The target is a DUF4248 domain-containing protein from Bacteroidaceae.

Target sequence: MKELIEEKKFEMRAYDKVELALLYCPGRSAESALKTLMRWIKQCQPLMQALGGIGYNVRRHRFLRQEVEQIVRHLGEP

Starting antibody Fv, with each chain numbered sequentially: VH: QVQLVQSGAEVKKPGASVKVSCKAFGYTFTDSRMHWVRQAPGQGLEWVGWIIPETGYARYAQKFQGRVTMTRDTSISTAYMELSRLRSDDTAVYYCARGEPPPSRALASWGQGTMVTVSS VL: DIQMTQSPSSVSASVGDRVTIACQASQYIYDFLNWYQQRPGKAPQLLIYAASNLQSGVPSRFSGSGSGTDFTLTINSLQPEDFATYYCQQYRSLPFTFGGGTKLEIK

This is the structural model for those sequences.
Amino acid sequence: MKELIEEKKFEMRAYDKVELALLYCPGRSAESALKTLMRWIKQCQPLMQALGGIGYNVRRHRFLRQEVEQIVRHLGEP
Amino acid sequence: QVQLVQSGAEVKKPGASVKVSCKAFGYTFTDSRMHWVRQAPGQGLEWVGWIIPETGYARYAQKFQGRVTMTRDTSISTAYMELSRLRSDDTAVYYCARGEPPPSRALASWGQGTMVTVSS
Amino acid sequence: DIQMTQSPSSVSASVGDRVTIACQASQYIYDFLNWYQQRPGKAPQLLIYAASNLQSGVPSRFSGSGSGTDFTLTINSLQPEDFATYYCQQYRSLPFTFGGGTKLEIK
Repeated sequence: MKELIEEKKFEMRAYDKVELALLYCPGRSAESALKTLMRWIKQCQPLMQALGGIGYNVRRHRFLRQEVEQIVRHLGEP
Repeated sequence: QVQLVQSGAEVKKPGASVKVSCKAFGYTFTDSRMHWVRQAPGQGLEWVGWIIPETGYARYAQKFQGRVTMTRDTSISTAYMELSRLRSDDTAVYYCARGEPPPSRALASWGQGTMVTVSS
Repeated sequence: DIQMTQSPSSVSASVGDRVTIACQASQYIYDFLNWYQQRPGKAPQLLIYAASNLQSGVPSRFSGSGSGTDFTLTINSLQPEDFATYYCQQYRSLPFTFGGGTKLEIK
């Protein structure tokens, strides 16, 4: 079960922010992974612009599907 | 100044294993993924895999799955790649390379390469 | 896997010439393409990241363009140190894959 999940192709869907962060930063704590992903997002100005353009809410616990699409388009798949 | 220093050339027989080391200098070893890329003589570049030094988590190209193991020792800032059940077409220069974080994911710093020759 | 096709496989040119190298991806990769230069006997060196951004220290005679599946590296006014092999590399998804290389030789 766990090995099959790790081999699964990345799915373009909504994710909890921690869930997506752990895909990008496997093996870290949830807190460390999230801080890292958020740093990468903030450092990528075109991505911040794209997220702003679709109403990204920094306080929400989830990335919406459209937000995940923008993240992948700027950072690549996990 | 980032520098990656690899172990010396190896000559191996088919069926043996080789372990190449890559010592990192000039940056925090646990902050960047370490990639391994090989190049057969006169050929192009082939990605083997990467390791996350902080956690030891690694991913490998499917072609090497089951034969390659990437490890590290964070106390000496050193990454390792071990390739087993060697065959003649594993003859190549093996490079370690420090990966940039997203968005670029570029391999900006490379080791000098380690020639591995597999011959009977 | 995403396959990367480079053309031409080799090119012969003179100092001062303009050279264009093409790279095509088998799947849409947005701008997730890097270019590397490899001089004989040396490790590759990063030239361009994200299709068009020059790495620090790379001369402005190098430029990259393209998005999606079709990408180009252009070298304006070739210098003697530019005779090397050039590789594109996609980083949209694992495994990362490289083009077959373009060897740039002195005419």

Every structure and outcome described here is a computed prediction, not a measurement.

## Variant 1: two tryptophans

The first variant is heavy Pro102→Trp / light Phe32→Trp. The proline, in CDR-H3, rests against target Trp40 and Leu75, while the phenylalanine, in CDR-L1, covers target Val72, Arg73, His74 and Gly76.

The variant scores below the starting design, which stays as the parent sequence, the best so far and the basis for the next swap. The model cannot place this antibody reliably. One or both indole rings may be too bulky.

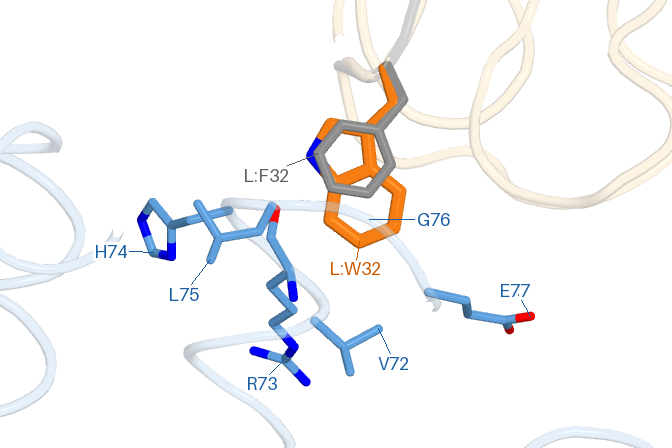
Light Phe32→Trp is laid onto the parent's pose beside target Val72 to Glu77, with the old side chain gray, the new one orange and target residues blue. These views use one predicted model apiece and draw its polar contacts as dashes; the text goes by what most predictions agree on, which may be fewer bonds.

## Variant 2: glycine in CDR-H2

Heavy Thr55→Gly removes a small side chain that touches Gly27 in a target loop.

Predicted binding is weaker, and the swap is dropped. The pose becomes uncertain, perhaps because glycine both gives up the contact and makes CDR-H2 more flexible.

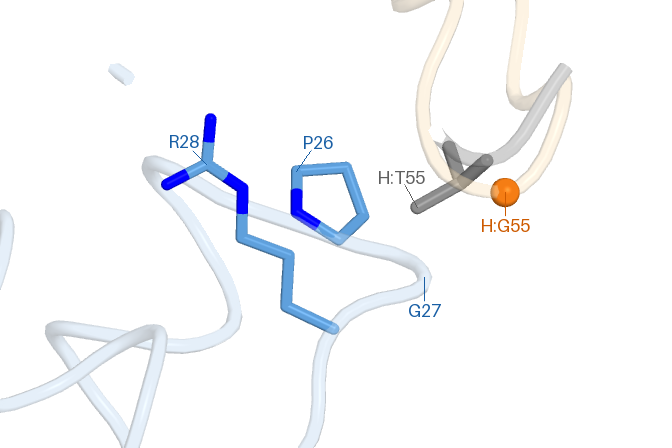
Heavy Thr55→Gly is shown with target Pro26, Gly27 and Arg28.

## Variant 3: a pair in CDR-H2

Next comes heavy Glu54→Trp / heavy Tyr57→Met. The glutamate lies against target Arg28 and forms a salt bridge with it, and the tyrosine leans on target Pro26.

This is a poorer predicted binder, so the parent sequence stands. No dependable pose emerges. Losing the charge pair or the ring against the proline could each be responsible.

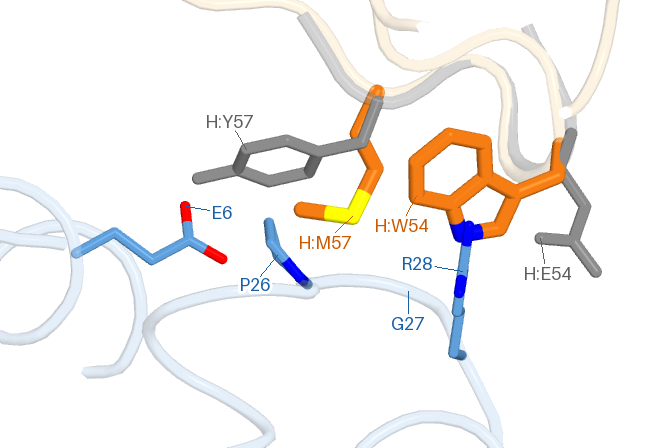
Heavy Glu54→Trp / heavy Tyr57→Met is overlaid on the parent's pose near target Glu6, Pro26, Gly27 and Arg28.

## Variant 4: serine at heavy 55

Heavy Thr55→Ser takes a methyl group from the residue next to target Gly27 but keeps its hydroxyl.

Predicted binding is essentially unchanged, and threonine stays. Serine still touches target Gly27 and adds a hydrogen bond to the backbone of target Pro26, while light Phe32 loses contact with target Val72. Set beside the glycine result, this suggests that a small hydroxyl side chain is enough here.

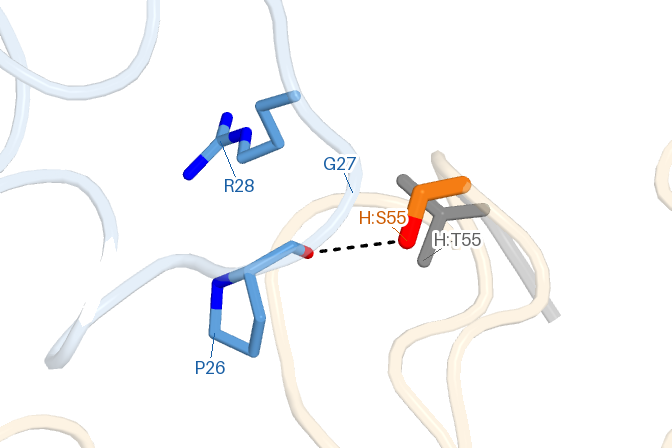
Heavy Thr55→Ser appears beside target Pro26, Gly27 and Arg28.

## Variant 5: aromatics in both CDR3 loops

In heavy Arg105→Phe / light Ser93→Tyr, both original residues face target Glu77. The arginine hydrogen-bonds to its backbone, and the serine only grazes it.

Predicted binding is reduced, and neither swap is kept. The model settles on no clear binding position. A phenylalanine side chain cannot donate a hydrogen bond as arginine can, though crowding by the tyrosine is also possible.

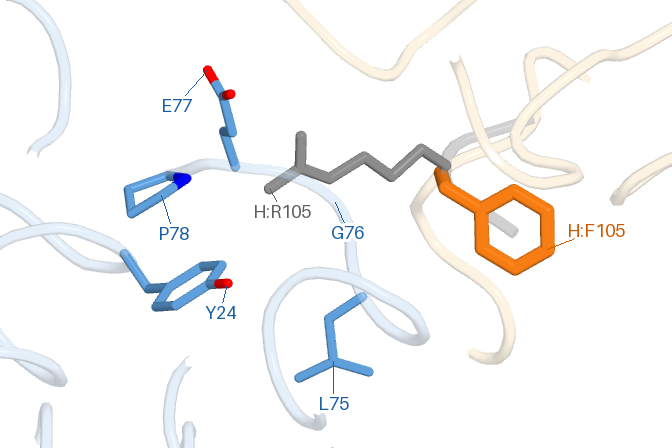
Heavy Arg105→Phe is superimposed on the parent's pose near target Tyr24 and Leu75 to Pro78.

## Variant 6: heavy 108 and light 92

This variant is heavy Ala108→Ser / light Arg92→Phe. The alanine, in CDR-H3, makes no lasting target contact. The arginine, in CDR-L3, holds target Glu77 through a salt bridge and a hydrogen bond between backbones.

The modelled interface improves greatly, and this becomes the parent sequence. Light Phe92 gives up the salt bridge but keeps the backbone bond and lies across target Val72, Gly76 and Glu77. Light Ser93 gains a hydrogen bond to target Glu77, and heavy Arg105 now meets target Gly76. Heavy Pro103 eases away from target Leu75, as does light Phe32 from target Val72. Burying a ring may be worth more than a salt bridge that competes with water, although this variant alone cannot separate the two swaps.

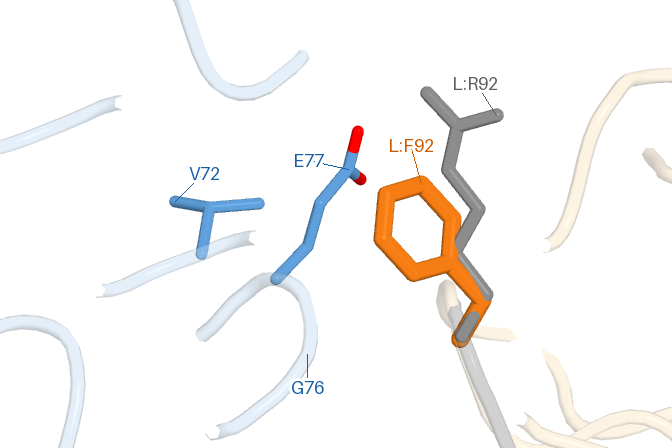
Light Arg92→Phe is shown with target Val72, Gly76 and Glu77.

## Variant 7: serine at light 91

Light Tyr91→Ser shrinks a CDR-L3 residue that has no consistent contact with the target.

Predicted binding is much stronger, and the swap joins the parent sequence. Serine makes no steady contact either, so the contacts do not explain the gain. A smaller residue might let the neighbouring loops settle more favorably.

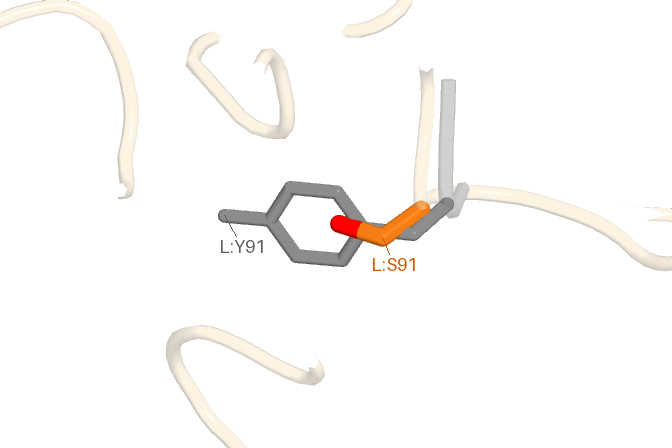
Light Tyr91→Ser is shown with no target residue near enough to draw.

## Variant 8: heavy 54 and light 92

Heavy Glu54→Val / light Phe92→Asn replaces the salt-bridge partner of target Arg28 and the ring covering target Val72, Gly76 and Glu77.

The pair scores far below the parent sequence and is discarded. Valine hardly reaches target Arg28, and asparagine retains only the backbone bond to target Glu77. A new contact between heavy Arg59 and target Glu7 does not appear to offset these losses, either of which could matter.

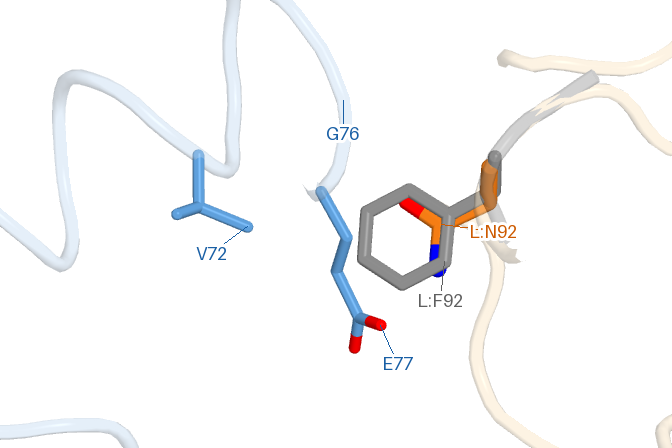
Light Phe92→Asn is drawn beside target Val72, Gly76 and Glu77.

## Variant 9: heavy 103 and light 93

The swaps are heavy Pro103→Glu / light Ser93→Met. The proline, in CDR-H3, just brushes target His74, and the serine hydrogen-bonds to target Glu77.

The modelled interface deteriorates sharply, so both are rejected. The glutamate sits against target Trp40 and Leu75, while heavy Pro102 loses that leucine. Methionine touches target Glu77 without the hydrogen bond. A charge on a hydrophobic patch and a lost polar bond are both plausible costs.

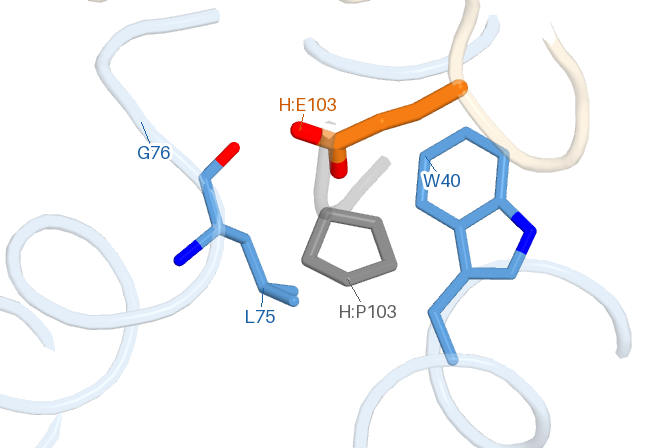
Heavy Pro103→Glu is shown near target Trp40, Leu75 and Gly76, with the parent laid onto the variant's pose.

## Variant 10: heavy 52 and light 93

Heavy Ile52→Pro / light Ser93→Met alters a CDR-H2 residue resting on target Pro26, along with the serine bonded to target Glu77.

The result is a poorer predicted binder and is not carried forward. The new proline has no stable target contact, and methionine again replaces a hydrogen bond with simple contact. Both variants containing light Met93 fall behind, but neither tests it alone.

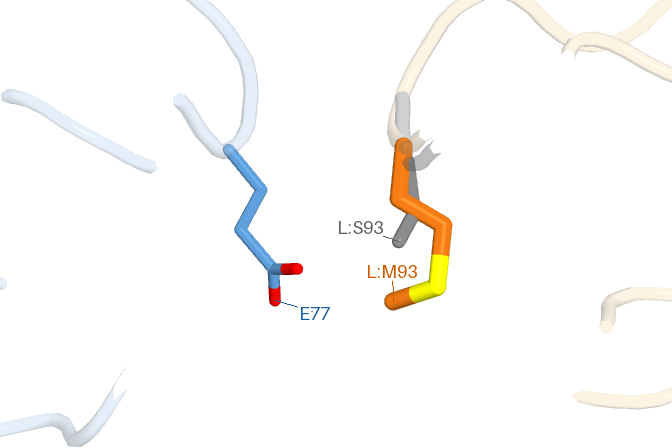
Light Ser93→Met appears next to target Glu77.

## Variant 11: tryptophan at heavy 57

Heavy Tyr57→Trp enlarges the aromatic side chain that leans on target Pro26.

It scores about level with the parent sequence, which keeps tyrosine. Tryptophan holds the proline contact and extends to target Gly27. A single ring probably supplies most of the useful packing here.

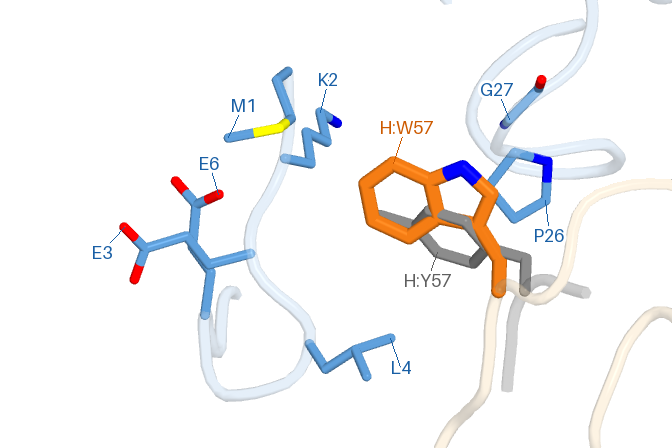
Heavy Tyr57→Trp is shown with target Pro26, Gly27 and residues near the target's N-terminus.

## Variant 12: glycine in CDR-H3

Heavy Arg105→Gly strips the side chain from a residue that lies along target Gly76 and hydrogen-bonds to the backbone of target Glu77.

Predicted binding is far weaker, and arginine is retained. Glycine maintains neither contact. The long, hydrogen-donating side chain likely anchors the target's C-terminal segment, and glycine may also loosen CDR-H3.

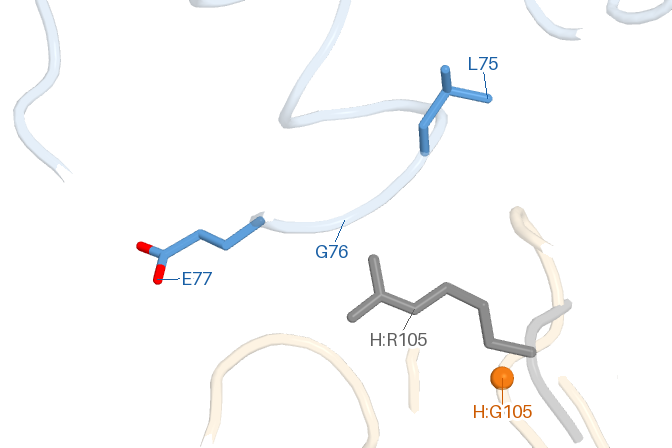
Heavy Arg105→Gly is drawn with target Leu75, Gly76 and Glu77.

## Variant 13: methionine at light 32

Light Phe32→Met puts a flexible chain in place of a ring that, in the current parent sequence, spans target Arg73, His74, Leu75 and Gly76.

There is little change in predicted binding, and the swap is not adopted. Methionine reaches only target Leu75 and Gly76, which suggests that the ring's wider coverage adds little.

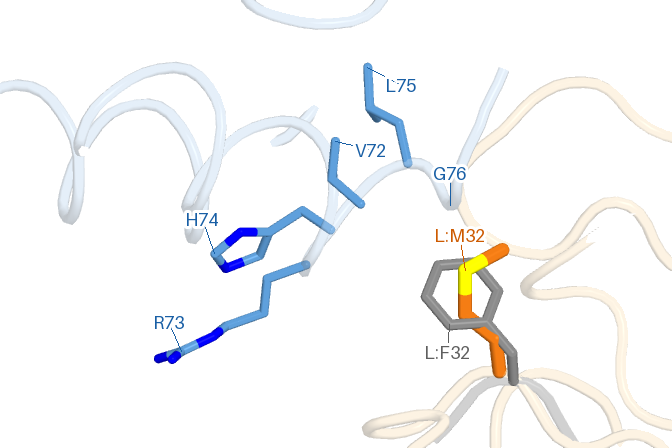
Light Phe32→Met is shown alongside target Val72 to Gly76.

## Variant 14: histidine at light 32

Light Phe32→His replaces the same ring, lying over target Arg73 to Gly76, with a smaller polar one.

This is a better predicted binder and becomes the parent sequence. Histidine touches target Leu75 and hydrogen-bonds to the backbone of target Arg73. Carbonyls at the end of a helix often lack partners, so the imidazole may supply one where phenylalanine and methionine cannot.

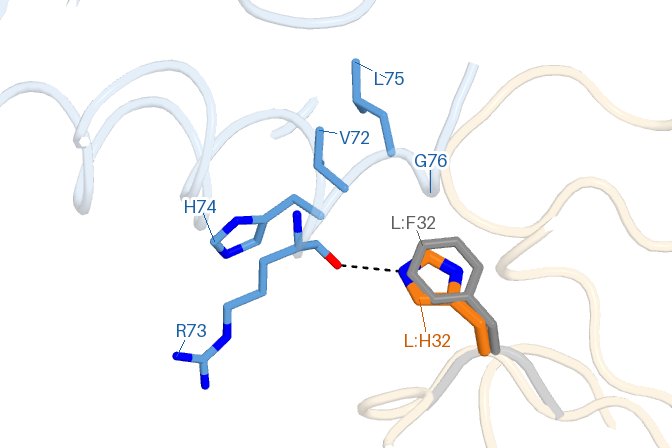
Light Phe32→His is shown alongside target Val72 to Gly76.

## Variant 15: arginine at light 92

Light Phe92→Arg restores the starting residue where the ring covers target Val72, Gly76 and Glu77.

Predicted binding is reduced, so phenylalanine remains. Arginine keeps only the backbone bond to target Glu77 and does not recover its earlier salt bridge. Because heavy Ser108 is still present, this comparison isolates a benefit from light Phe92, probably through its packing.

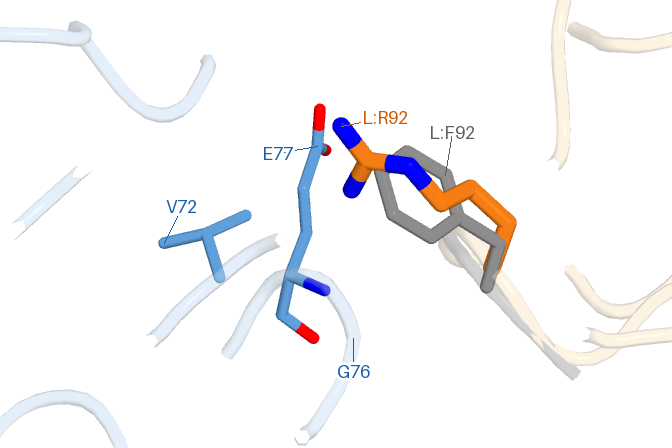
Light Phe92→Arg appears with target Val72, Gly76 and Glu77.

## Variant 16: glycine at heavy 59

Heavy Arg59→Gly removes a CDR-H2 side chain that now forms a salt bridge with target Glu7.

The variant scores about the same as the parent sequence, which is left as it is. Glycine has no persistent target contact, so the bridge seems to contribute little. Charge pairs often barely repay the cost of shedding water.

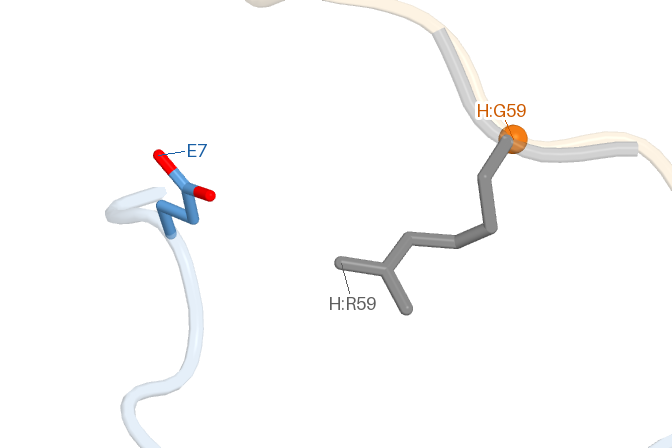
Heavy Arg59→Gly is drawn near target Glu7.

## Variant 17: heavy 54 and 103

Heavy Glu54→Tyr / heavy Pro103→Ser changes the glutamate paired with target Arg28 and the proline that skims target His74 and Leu75.

The modelled interface deteriorates markedly, and the pair is set aside. Tyrosine lies against target Arg28 with no salt bridge. Serine meets target Trp40, and heavy Pro102 again loses target Leu75. The missing charge, a shifted CDR-H3 or both could account for the drop.

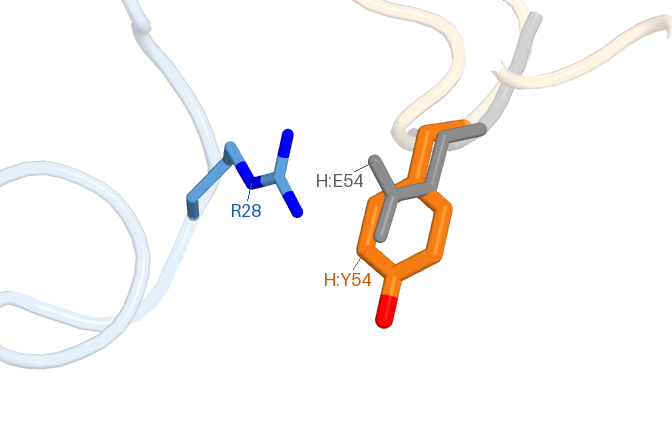
Heavy Glu54→Tyr is shown beside target Arg28.

## Variant 18: heavy 59 and 103

Heavy Arg59→Lys / heavy Pro103→Gly exchanges the partner of target Glu7 for another cation and removes the proline ring near target His74 and Leu75.

Predicted binding is much weaker, and the parent sequence is kept. Lysine preserves the salt bridge, and glycine makes only faint contact with target Trp40. Since heavy position 59 tolerates even glycine, lost rigidity at heavy 103 is the likelier cause, though that swap is never tested alone.

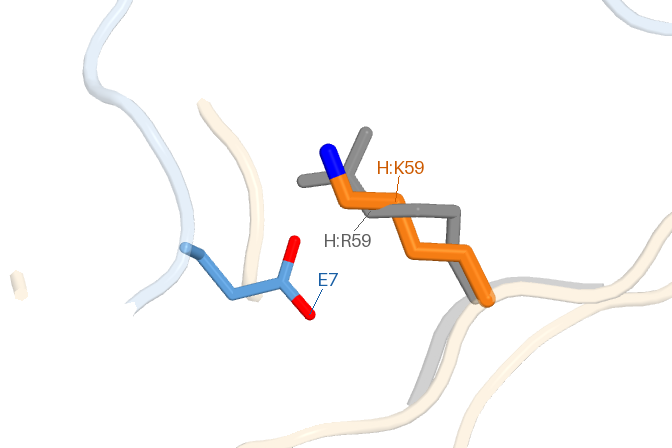
Heavy Arg59→Lys is shown with target Glu7.

## What the predictions favor

The best design is variant 14, a far better predicted binder than the start, with a confidently modelled interface. It carries heavy Ala108→Ser / light Phe32→His / light Tyr91→Ser / light Arg92→Phe.

Final sequence: VH: QVQLVQSGAEVKKPGASVKVSCKAFGYTFTDSRMHWVRQAPGQGLEWVGWIIPETGYARYAQKFQGRVTMTRDTSISTAYMELSRLRSDDTAVYYCARGEPPPSRALSSWGQGTMVTVSS VL: DIQMTQSPSSVSASVGDRVTIACQASQYIYDHLNWYQQRPGKAPQLLIYAASNLQSGVPSRFSGSGSGTDFTLTINSLQPEDFATYYCQQSFSLPFTFGGGTKLEIK

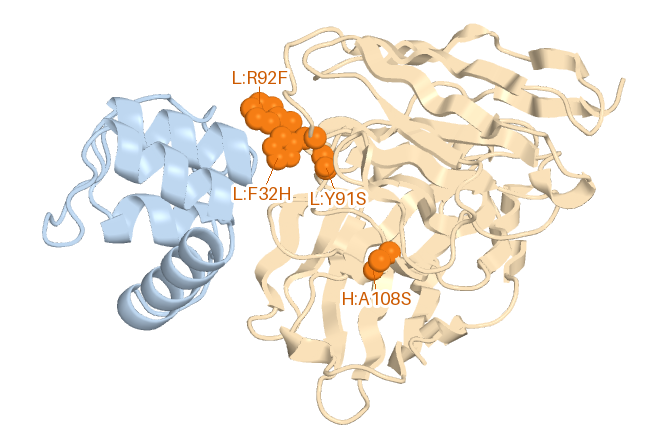
The final complex shows the target in pale blue and the antibody in pale orange, with side chains that differ from the start as orange spheres.

Along target Val72 to Glu77, the predictions favor close packing combined with hydrogen bonds, several of them to the backbone. That means phenylalanine at light 92, histidine at light 32 and arginine at heavy 105, with light Ser93 bonding to target Glu77 and light Tyr30 against target Arg73. They also prefer serine to tyrosine at light 91, despite its lack of steady contact. The value of heavy Ser108 is unresolved.

Around target Tyr24 to Arg28, the favored design has heavy Arg33 bonded to the backbone, heavy Ile52 and an aromatic at heavy 57 on target Pro26, threonine or serine at heavy 55, and heavy Glu54 opposite target Arg28. Heavy Pro102 covers target Trp40 and Leu75, probably braced by heavy Pro103. The salt bridge from heavy Arg59 looks dispensable.

The predictions argue directly against glycine at heavy 55 or 105 and arginine at light 92. On the less certain evidence of paired swaps, they also discourage replacing either of those CDR-H3 prolines, heavy Ile52 or heavy Glu54, and adding bulk at light 32 or 93.